# A minibinder against a GNAT family acetyltransferase from Aerococcus

Target sequence: MVYFCRDQAGQLIGFAALLLEDIISNAYFGPFLSTVYVNPSCRKQGFSYQLVNEIELFAKHIGYTKIYTITQHVGLYEKMNYHFFCQGVDDMGRDVRVLEKNLSIDK

Starting binder sequence: GVTFGKALFEEKEVEFTDLDGNKITLRKKKDPFLFLGYIAFKASAEETGKSKKQMNKDFAKFYSEVVKEVEYNPPDIFFDDQ

Predicted complex (target, then binder):
Amino acid sequence: MVYFCRDQAGQLIGFAALLLEDIISNAYFGPFLSTVYVNPSCRKQGFSYQLVNEIELFAKHIGYTKIYTITQHVGLYEKMNYHFFCQGVDDMGRDVRVLEKNLSIDK
Amino acid sequence: GVTFGKALFEEKEVEFTDLDGNKITLRKKKDPFLFLGYIAFKASAEETGKSKKQMNKDFAKFYSEVVKEVEYNPPDIFFDDQ
Repeated sequence: MVYFCRDQAGQLIGFAALLLEDIISNAYFGPFLSTVYVNPSCRKQGFSYQLVNEIELFAKHIGYTKIYTITQHVGLYEKMNYHFFCQGVDDMGRDVRVLEKNLSIDK
Repeated sequence: GVTFGKALFEEKEVEFTDLDGNKITLRKKKDPFLFLGYIAFKASAEETGKSKKQMNKDFAKFYSEVVKEVEYNPPDIFFDDQ
């Protein structure tokens, strides 16, 4: 599932995805928040948070109690209540962090 | 304002033509950012009635602008709320 947003001129502002499988093959956990992008000219206006929120609400709606993201960032997803889950190596051999968010509580 | 959309997809790879006329294949597992970006551009074009030719031009421009950043920060580049 891909989520996206556009401005009034029809230009794509940003996108993100909910994936069952991401860059760690055969993971026993999922689903994944993947590939959050916002056009540089539109950043710092909360669009990334809106895309992430839409994806989380959909994952919860279809029955998931947890959602994951795979990242090399530190501090970024933690602001959205993602927590360290494990360290891993992705399919390209990169050292990555796997973060987890609980969807079942409070909302 | 802004408008939001969503699309399901089954593709594991897509192909487009870049600004120089080269055919580029993007694979979900090898090029996740660019692949998912293409899916978003295609879905947005379908919602707005944009032709596939115009969508390819728009994506090719996006590709030319971001390809260098992708080389430095896969898997979650361009998240800039800090």

The 82-residue binder meets the acetyltransferase in three places. Its first strand pairs with the target's N-terminal strand through backbone hydrogen bonds to Val2, Phe4 and Arg6. Its first helix lies across the target's sheet, over Phe4, Phe15, Ala17 and Leu19, and reaches the loop carrying Thr35 and Tyr37. Its C-terminal tail runs past target Thr71 and Arg43 and tucks binder Phe79 into a pocket lined by target Val36, Leu76 and Met80.

All the structures and outcomes described here are computed predictions, and none has been measured. Each trial makes one mutation in the reference, meaning the best design so far, which at first is the starting binder.

## The tail and the N-terminus

Trial 1 changes binder Phe78 to Thr, and the design ranks about level with the reference. In the tail, the phenyl ring rests against target Tyr37 and Arg43. Threonine keeps both neighbours and adds a hydrogen bond to Arg43, while binder Asp76 loses its bond to target Tyr77. An aromatic ring seems dispensable here, but with nothing gained, Phe78 stays.

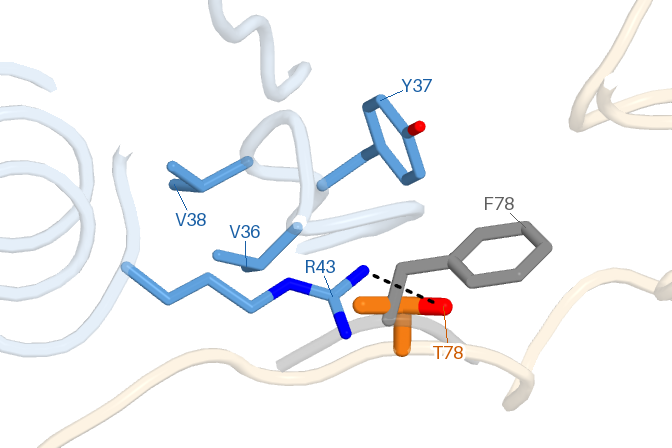
Binder Phe78 to Thr, with the old side chain in gray, the new one in orange, and target Val36, Tyr37, Val38 and Arg43 in blue. In every panel, a dashed line is a polar contact in that particular model; the description keeps to bonds found in a majority of the models.

In trial 2, binder Val2 to Tyr leaves predicted affinity essentially unchanged. This residue sits just ahead of the first strand, touching target Ile13 and Phe47. The larger tyrosine touches both and also reaches target Asp7, but the extra coverage brings no evident benefit, and valine is retained.

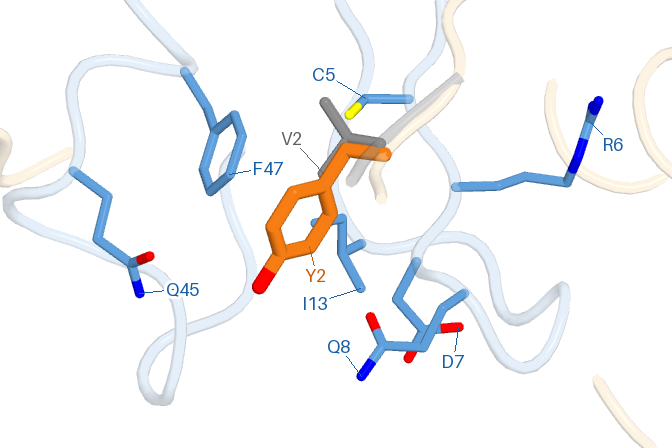
Binder Val2 to Tyr, among target residues including Asp7, Ile13 and Phe47.

## The first helix and the loop after the strand

Trial 3 takes binder Ala40 to Arg, and predicted affinity falls sharply. The alanine methyl points from the first helix toward target Phe15. Arginine gives up that contact and lies against target Phe4 and Leu12 instead. Its neighbours suffer too: binder Phe41 loses target Leu12, and binder Ser44 loses both its contact with target Phe4 and its hydrogen bond to target Arg6.

The likely explanation is that a long, charged side chain cannot fit against this hydrophobic surface without disturbing the helix. A few new contacts from the strand and tail do not compensate, and Ala40 remains.

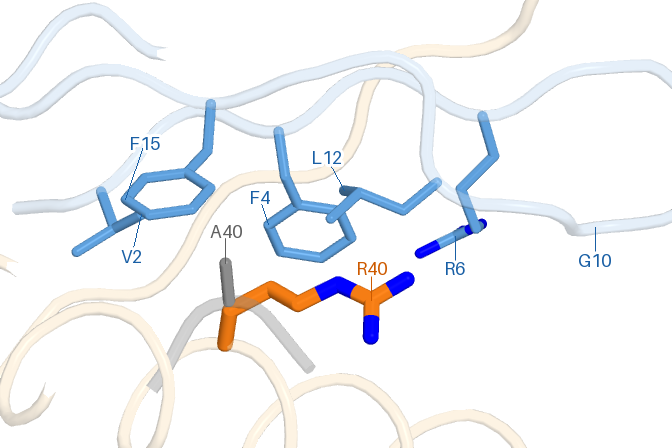
Binder Ala40 to Arg, with target Val2, Phe4, Arg6, Gly10, Leu12 and Phe15.

With binder Leu8 to Met, trial 4 is comparable to the reference by the score. Position 8 lies in the loop just past the paired strand, where either side chain touches only target Met1. One medium-sized hydrophobic residue apparently serves as well as the other, and the mutation is dropped.

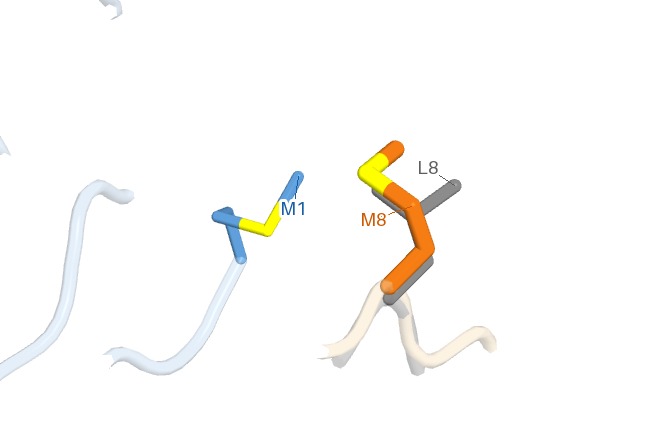
Binder Leu8 to Met, beside target Met1.

Trial 5 changes binder Pro32 to Arg, and the design ranks higher. Proline, near the start of the first helix, only grazes target Ile23 and Thr35. Arginine forms a salt bridge with target Asp22, lies along Ile23 and donates a hydrogen bond to Thr35. Elsewhere, the tail trades several contacts and binder Ser44 loses its bond to target Arg6.

This target loop places an acid beside a hydrophobic residue, which plausibly suits a side chain with an aliphatic stem and a positive tip. The Arg32 design becomes the reference.

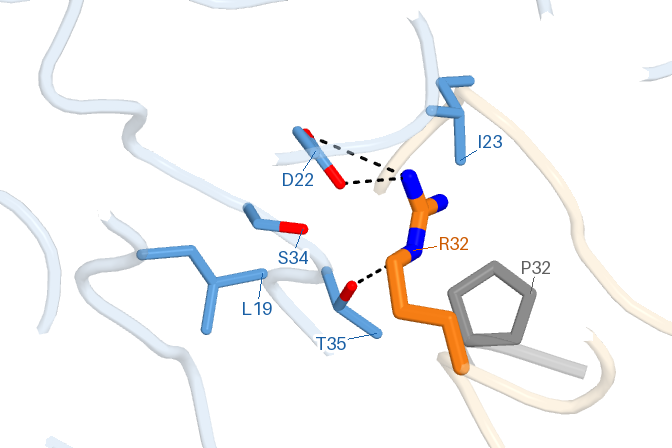
Binder Pro32 to Arg, with target Leu19, Asp22, Ile23, Ser34 and Thr35.

## Around target Tyr37 and Arg43

Binder Phe78 to Trp, in trial 6, makes no appreciable difference to predicted affinity. The modelled position does change: the side chain leaves target Tyr37 and Arg43 for Val36, Ser48, Val52, Leu76, Tyr77 and Met80. That is largely the pocket occupied by binder Phe79 in the starting design. The tail may have alternative arrangements of similar merit, and the reference keeps Phe78.

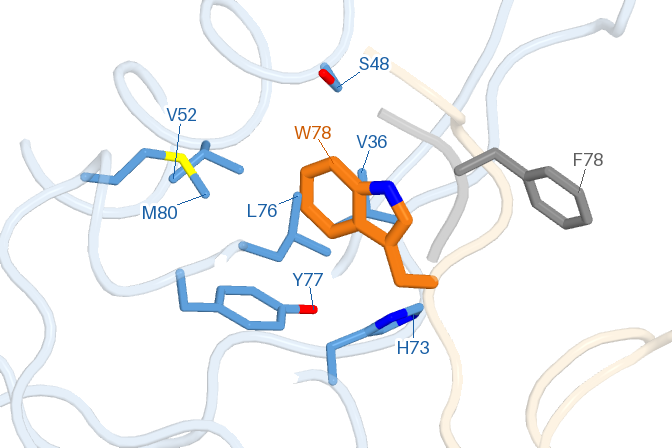
Binder Phe78 to Trp, with the old binder laid onto the new pose and target residues including Val36, Val52, Leu76, Tyr77 and Met80.

Trial 7, binder Phe33 to His, ranks alongside the reference. From the first helix, phenylalanine spans target Phe15, Thr35 and Tyr37. Histidine contacts only Thr35, though it adds a hydrogen bond there, while binder Arg32 loses its own bond to that threonine and binder Leu36 loses touch with it. The new polar interaction may offset the lost packing, but it is not carried forward.

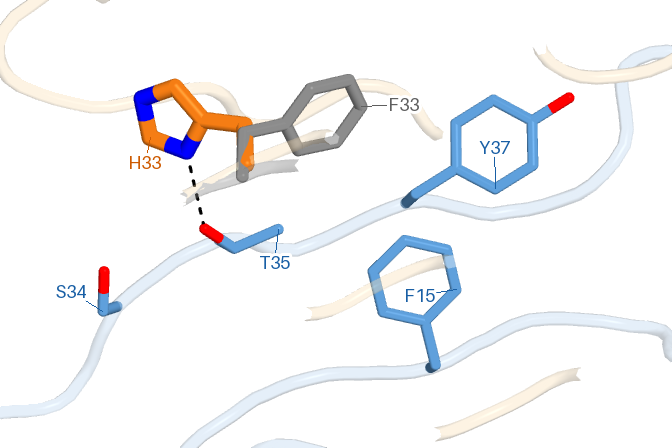
Binder Phe33 to His, with target Phe15, Ser34, Thr35 and Tyr37.

In trial 8, the mutation is binder Asp80 to Ala, and predicted affinity holds steady. The aspartate looks well anchored, with hydrogen bonds to the backbone of target Lys44, Gly46, Phe47 and Ser48 and to the Ser48 side chain. Such a site at the start of a helix is a natural home for a carboxylate.

Alanine simply touches target Val38. Binder Asp81 picks up a bond to Ser48, which may partly compensate, but the contacts do not fully explain the tolerance. Asp80 is kept.

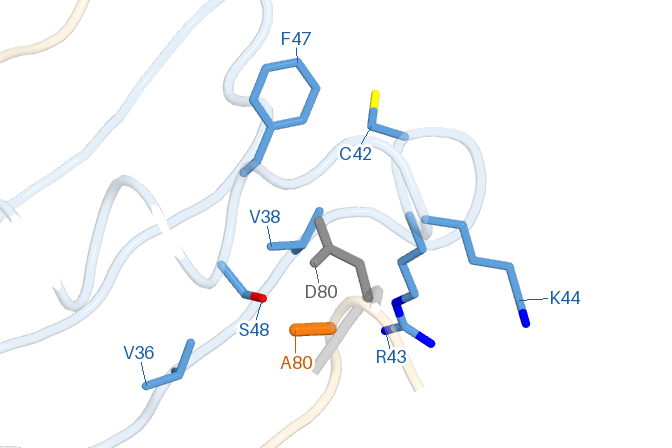
Binder Asp80 to Ala, near target residues including Val38, Arg43, Lys44, Phe47 and Ser48.

Trial 9 changes binder Phe78 to Leu, with no real shift in rank. Leucine makes only glancing contact with target Val36, Tyr37, Val38 and Arg43, where phenylalanine lies against Tyr37 and Arg43. Since threonine, tryptophan and leucine all fare much like phenylalanine, the prediction appears to depend little on this side chain. The reference is unchanged.

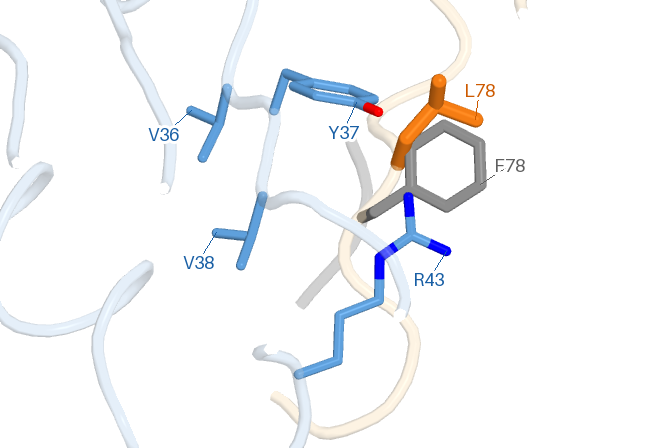
Binder Phe78 to Leu, with target Val36, Tyr37, Val38 and Arg43.

## Along the face of the first helix

For binder Ala40 to Gly, trial 10, predicted affinity is about the same as the reference's. Removing the methyl loses the contact with target Phe15 and leaves only faint contact with target Val2, Phe4 and Leu12. Meanwhile, binder Leu36 gains target Val2, and binder Ser44 reaches target Arg6 and the Gly10 backbone. Taken with the arginine result, this suggests that smallness matters more at position 40 than the methyl contact itself. Alanine stays.

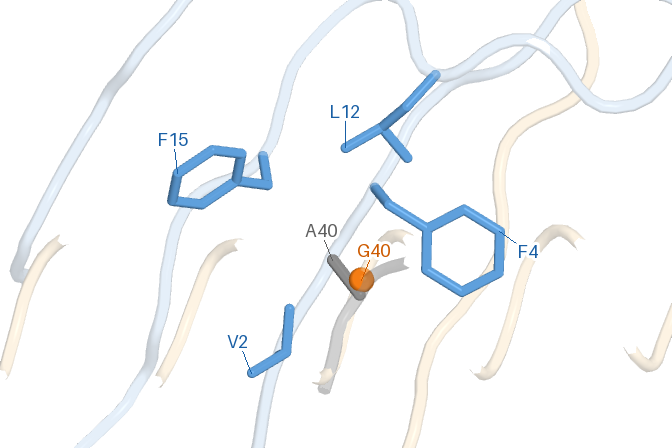
Binder Ala40 to Gly, with target Val2, Phe4, Leu12 and Phe15.

Trial 11 takes binder Ser44 to Thr and is on a par with the reference by the score. One helical turn beyond Ala40, serine touches target Phe4, whereas the branched threonine contacts target Arg6 and Gly10. Neighbouring helix residues add contacts with target Val2, Leu12 and Gly10. This looks like a redistribution of packing without net benefit, and it is not adopted.

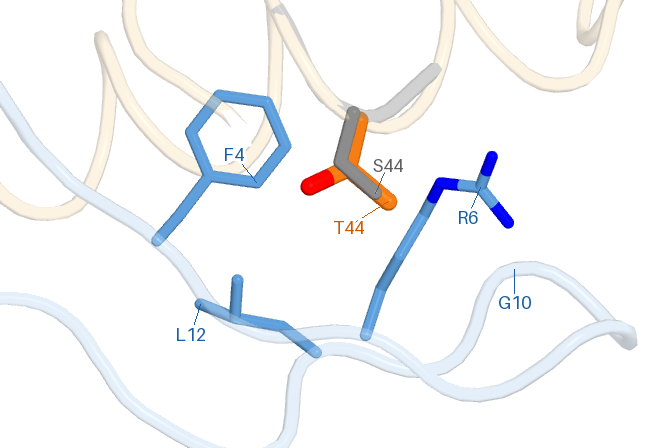
Binder Ser44 to Thr, with target Phe4, Arg6, Gly10 and Leu12.

In trial 12, binder Arg32 to Lys ranks roughly equal to the reference. Lysine preserves the salt bridge to target Asp22 and the contact with Ile23, but its hydrogen bond goes to target Ser34 in place of Thr35. What the two residues share, a positive charge on a long stem, is probably what gives the advantage over proline. Arg32 remains.

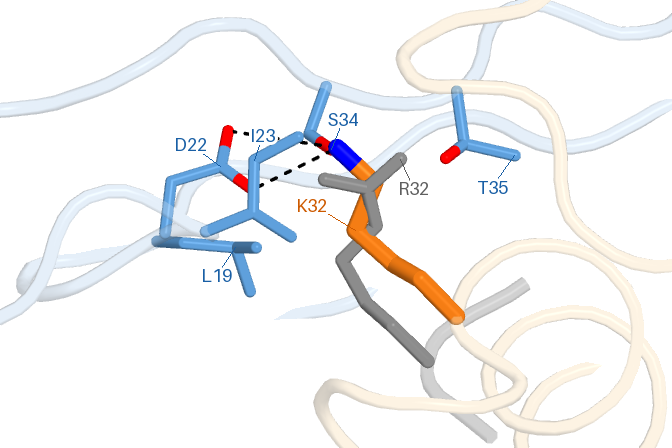
Binder Arg32 to Lys, with target Leu19, Asp22, Ile23, Ser34 and Thr35.

## The tail's aspartates and the paired strand

Trial 13 changes binder Asp76 to Gln, and predicted affinity hardly moves. Aspartate hydrogen-bonds to target Thr71 and the backbone of Gln72. The longer, neutral glutamine makes neither bond and merely brushes target His73. Those bonds may offer little over what water would provide. The reference retains aspartate.

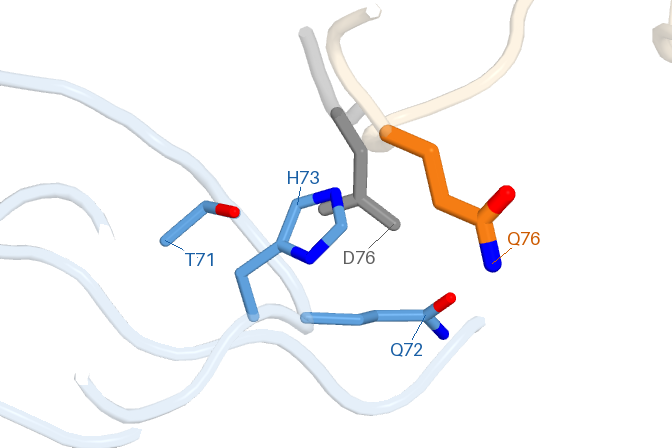
Binder Asp76 to Gln, with target Thr71, Gln72 and His73.

Binder Asp76 to His, in trial 14, also ranks about level. Histidine finds no consistent partner on the target, so the bonds to Thr71 and Gln72 disappear again. Binder Asp80 also loses its contact with target Arg43 and its bonds to target Ser48. Histidine is not kept, but the result supports the view that these polar tail contacts individually count for little.

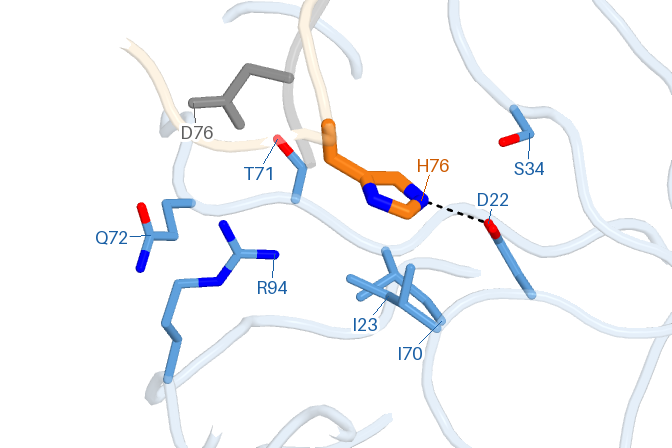
Binder Asp76 to His, near target residues including Ile23, Thr71, Gln72 and Arg94.

Trial 15, binder Ala7 to Val, is neither superior nor inferior by the score. At this end of the paired strand, both residues make the same backbone hydrogen bond with target Val2. Valine generally favours strands, but it adds no side-chain contact here, and small contact gains along the helix bring no advantage. Alanine is retained.

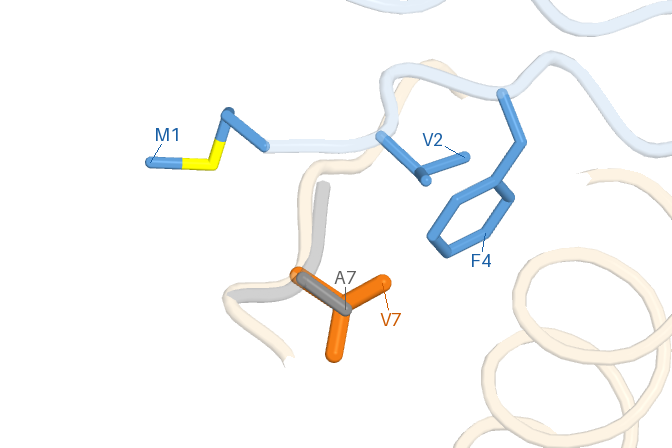
Binder Ala7 to Val, with target Met1, Val2 and Phe4.

In trial 16, binder Asp80 to Glu leaves predicted affinity much as it was. With one extra methylene, the residue loses its hydrogen bonds and only skims target Arg43, Lys44 and Ser48. Binder Asp81 now bonds to the backbone of target Lys44 and Phe47 and touches Gly46. As in the alanine trial, the neighbouring acid seems able to take over part of the job. Asp80 stays.

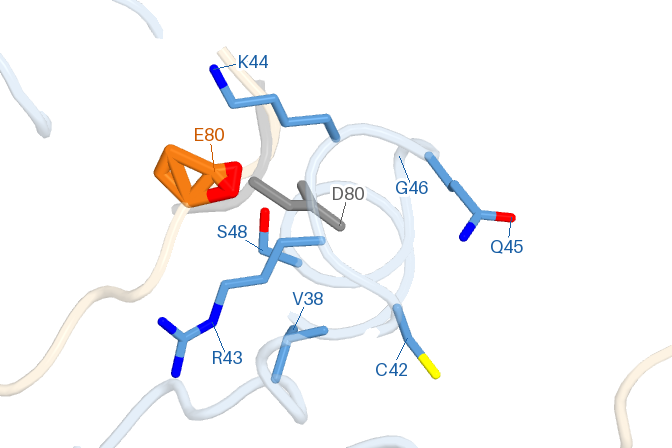
Binder Asp80 to Glu, near target residues including Arg43, Lys44, Gly46 and Ser48.

## The helix beside target Thr35

Trial 17 changes binder Leu36 to Asn, and predicted affinity rises. Leucine, one turn past Arg32, contacts target Ala17, Leu19 and Thr35. Asparagine instead lies against target Val2 and Phe15 and hydrogen-bonds to Thr35. Binder Arg32 exchanges its own bond to Thr35 for a packing contact. Binder Ala40 gains target Leu12 and binder Val2 gains target Cys5, while binder Phe9 loses target Met1 and Val2.

A compact amide may suit this spot because it satisfies the threonine at the edge of a hydrophobic surface, though the accompanying shifts could contribute as well. Asn36 is carried forward.

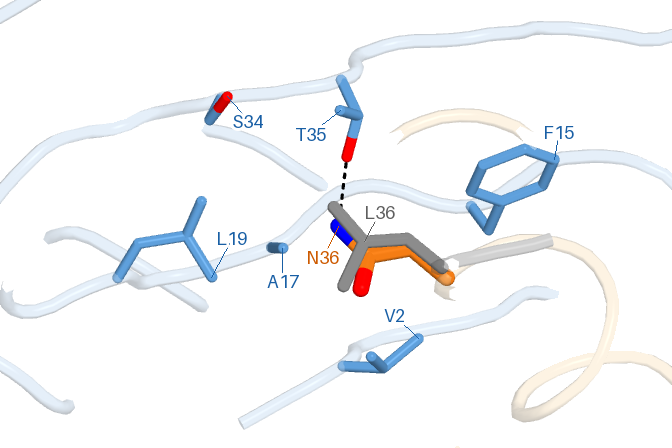
Binder Leu36 to Asn, with target Val2, Phe15, Ala17, Leu19, Ser34 and Thr35.

## The whole interface

The best design combines Pro32 to Arg with Leu36 to Asn. It ranks higher than the starting binder, and its interface is predicted with confidence.

Final binder sequence: GVTFGKALFEEKEVEFTDLDGNKITLRKKKDRFLFNGYIAFKASAEETGKSKKQMNKDFAKFYSEVVKEVEYNPPDIFFDDQ

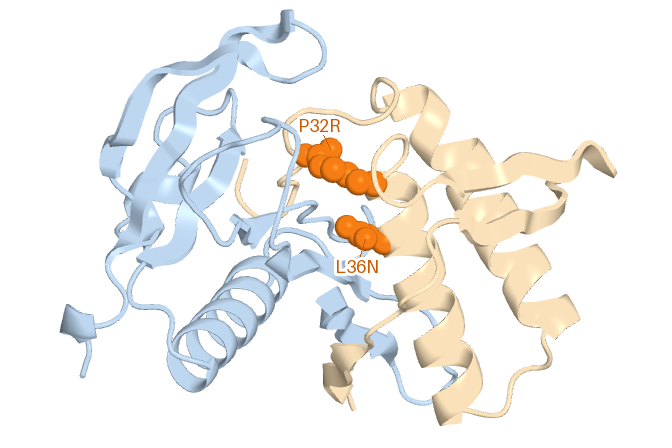
The final complex, with the target in pale blue, the binder in pale orange, and the side chains from Pro32 to Arg and Leu36 to Asn as orange spheres.

The predictions favour a binder that pairs a strand with the target's N-terminal strand, through backbone positions 3, 5 and 7, and lays a helix closely over the sheet. That helix holds every position where a mutation changes the ranking. Binder position 32 does best with a long, positive side chain, arginine or lysine, that reaches target Asp22 and Ile23. At position 36, asparagine bonding to target Thr35 is preferred to leucine. Position 40 should be small, alanine or glycine. Arginine is the residue to avoid there, and other bulky side chains are suspect by inference.

The tail appears more permissive. In the final model, binder Phe78 and Phe79 have traded places without being mutated, so Phe78 fills the pocket at target Val36, Leu76 and Met80. Keeping a hydrophobic residue available for that pocket is consistent with the models, although no trial isolates its importance. The substitutions tried at binder positions 76, 78 and 80 neither raise nor lower predicted affinity appreciably, so the predictions favour attending first to charge, hydrogen bonding and close fit along the first helix.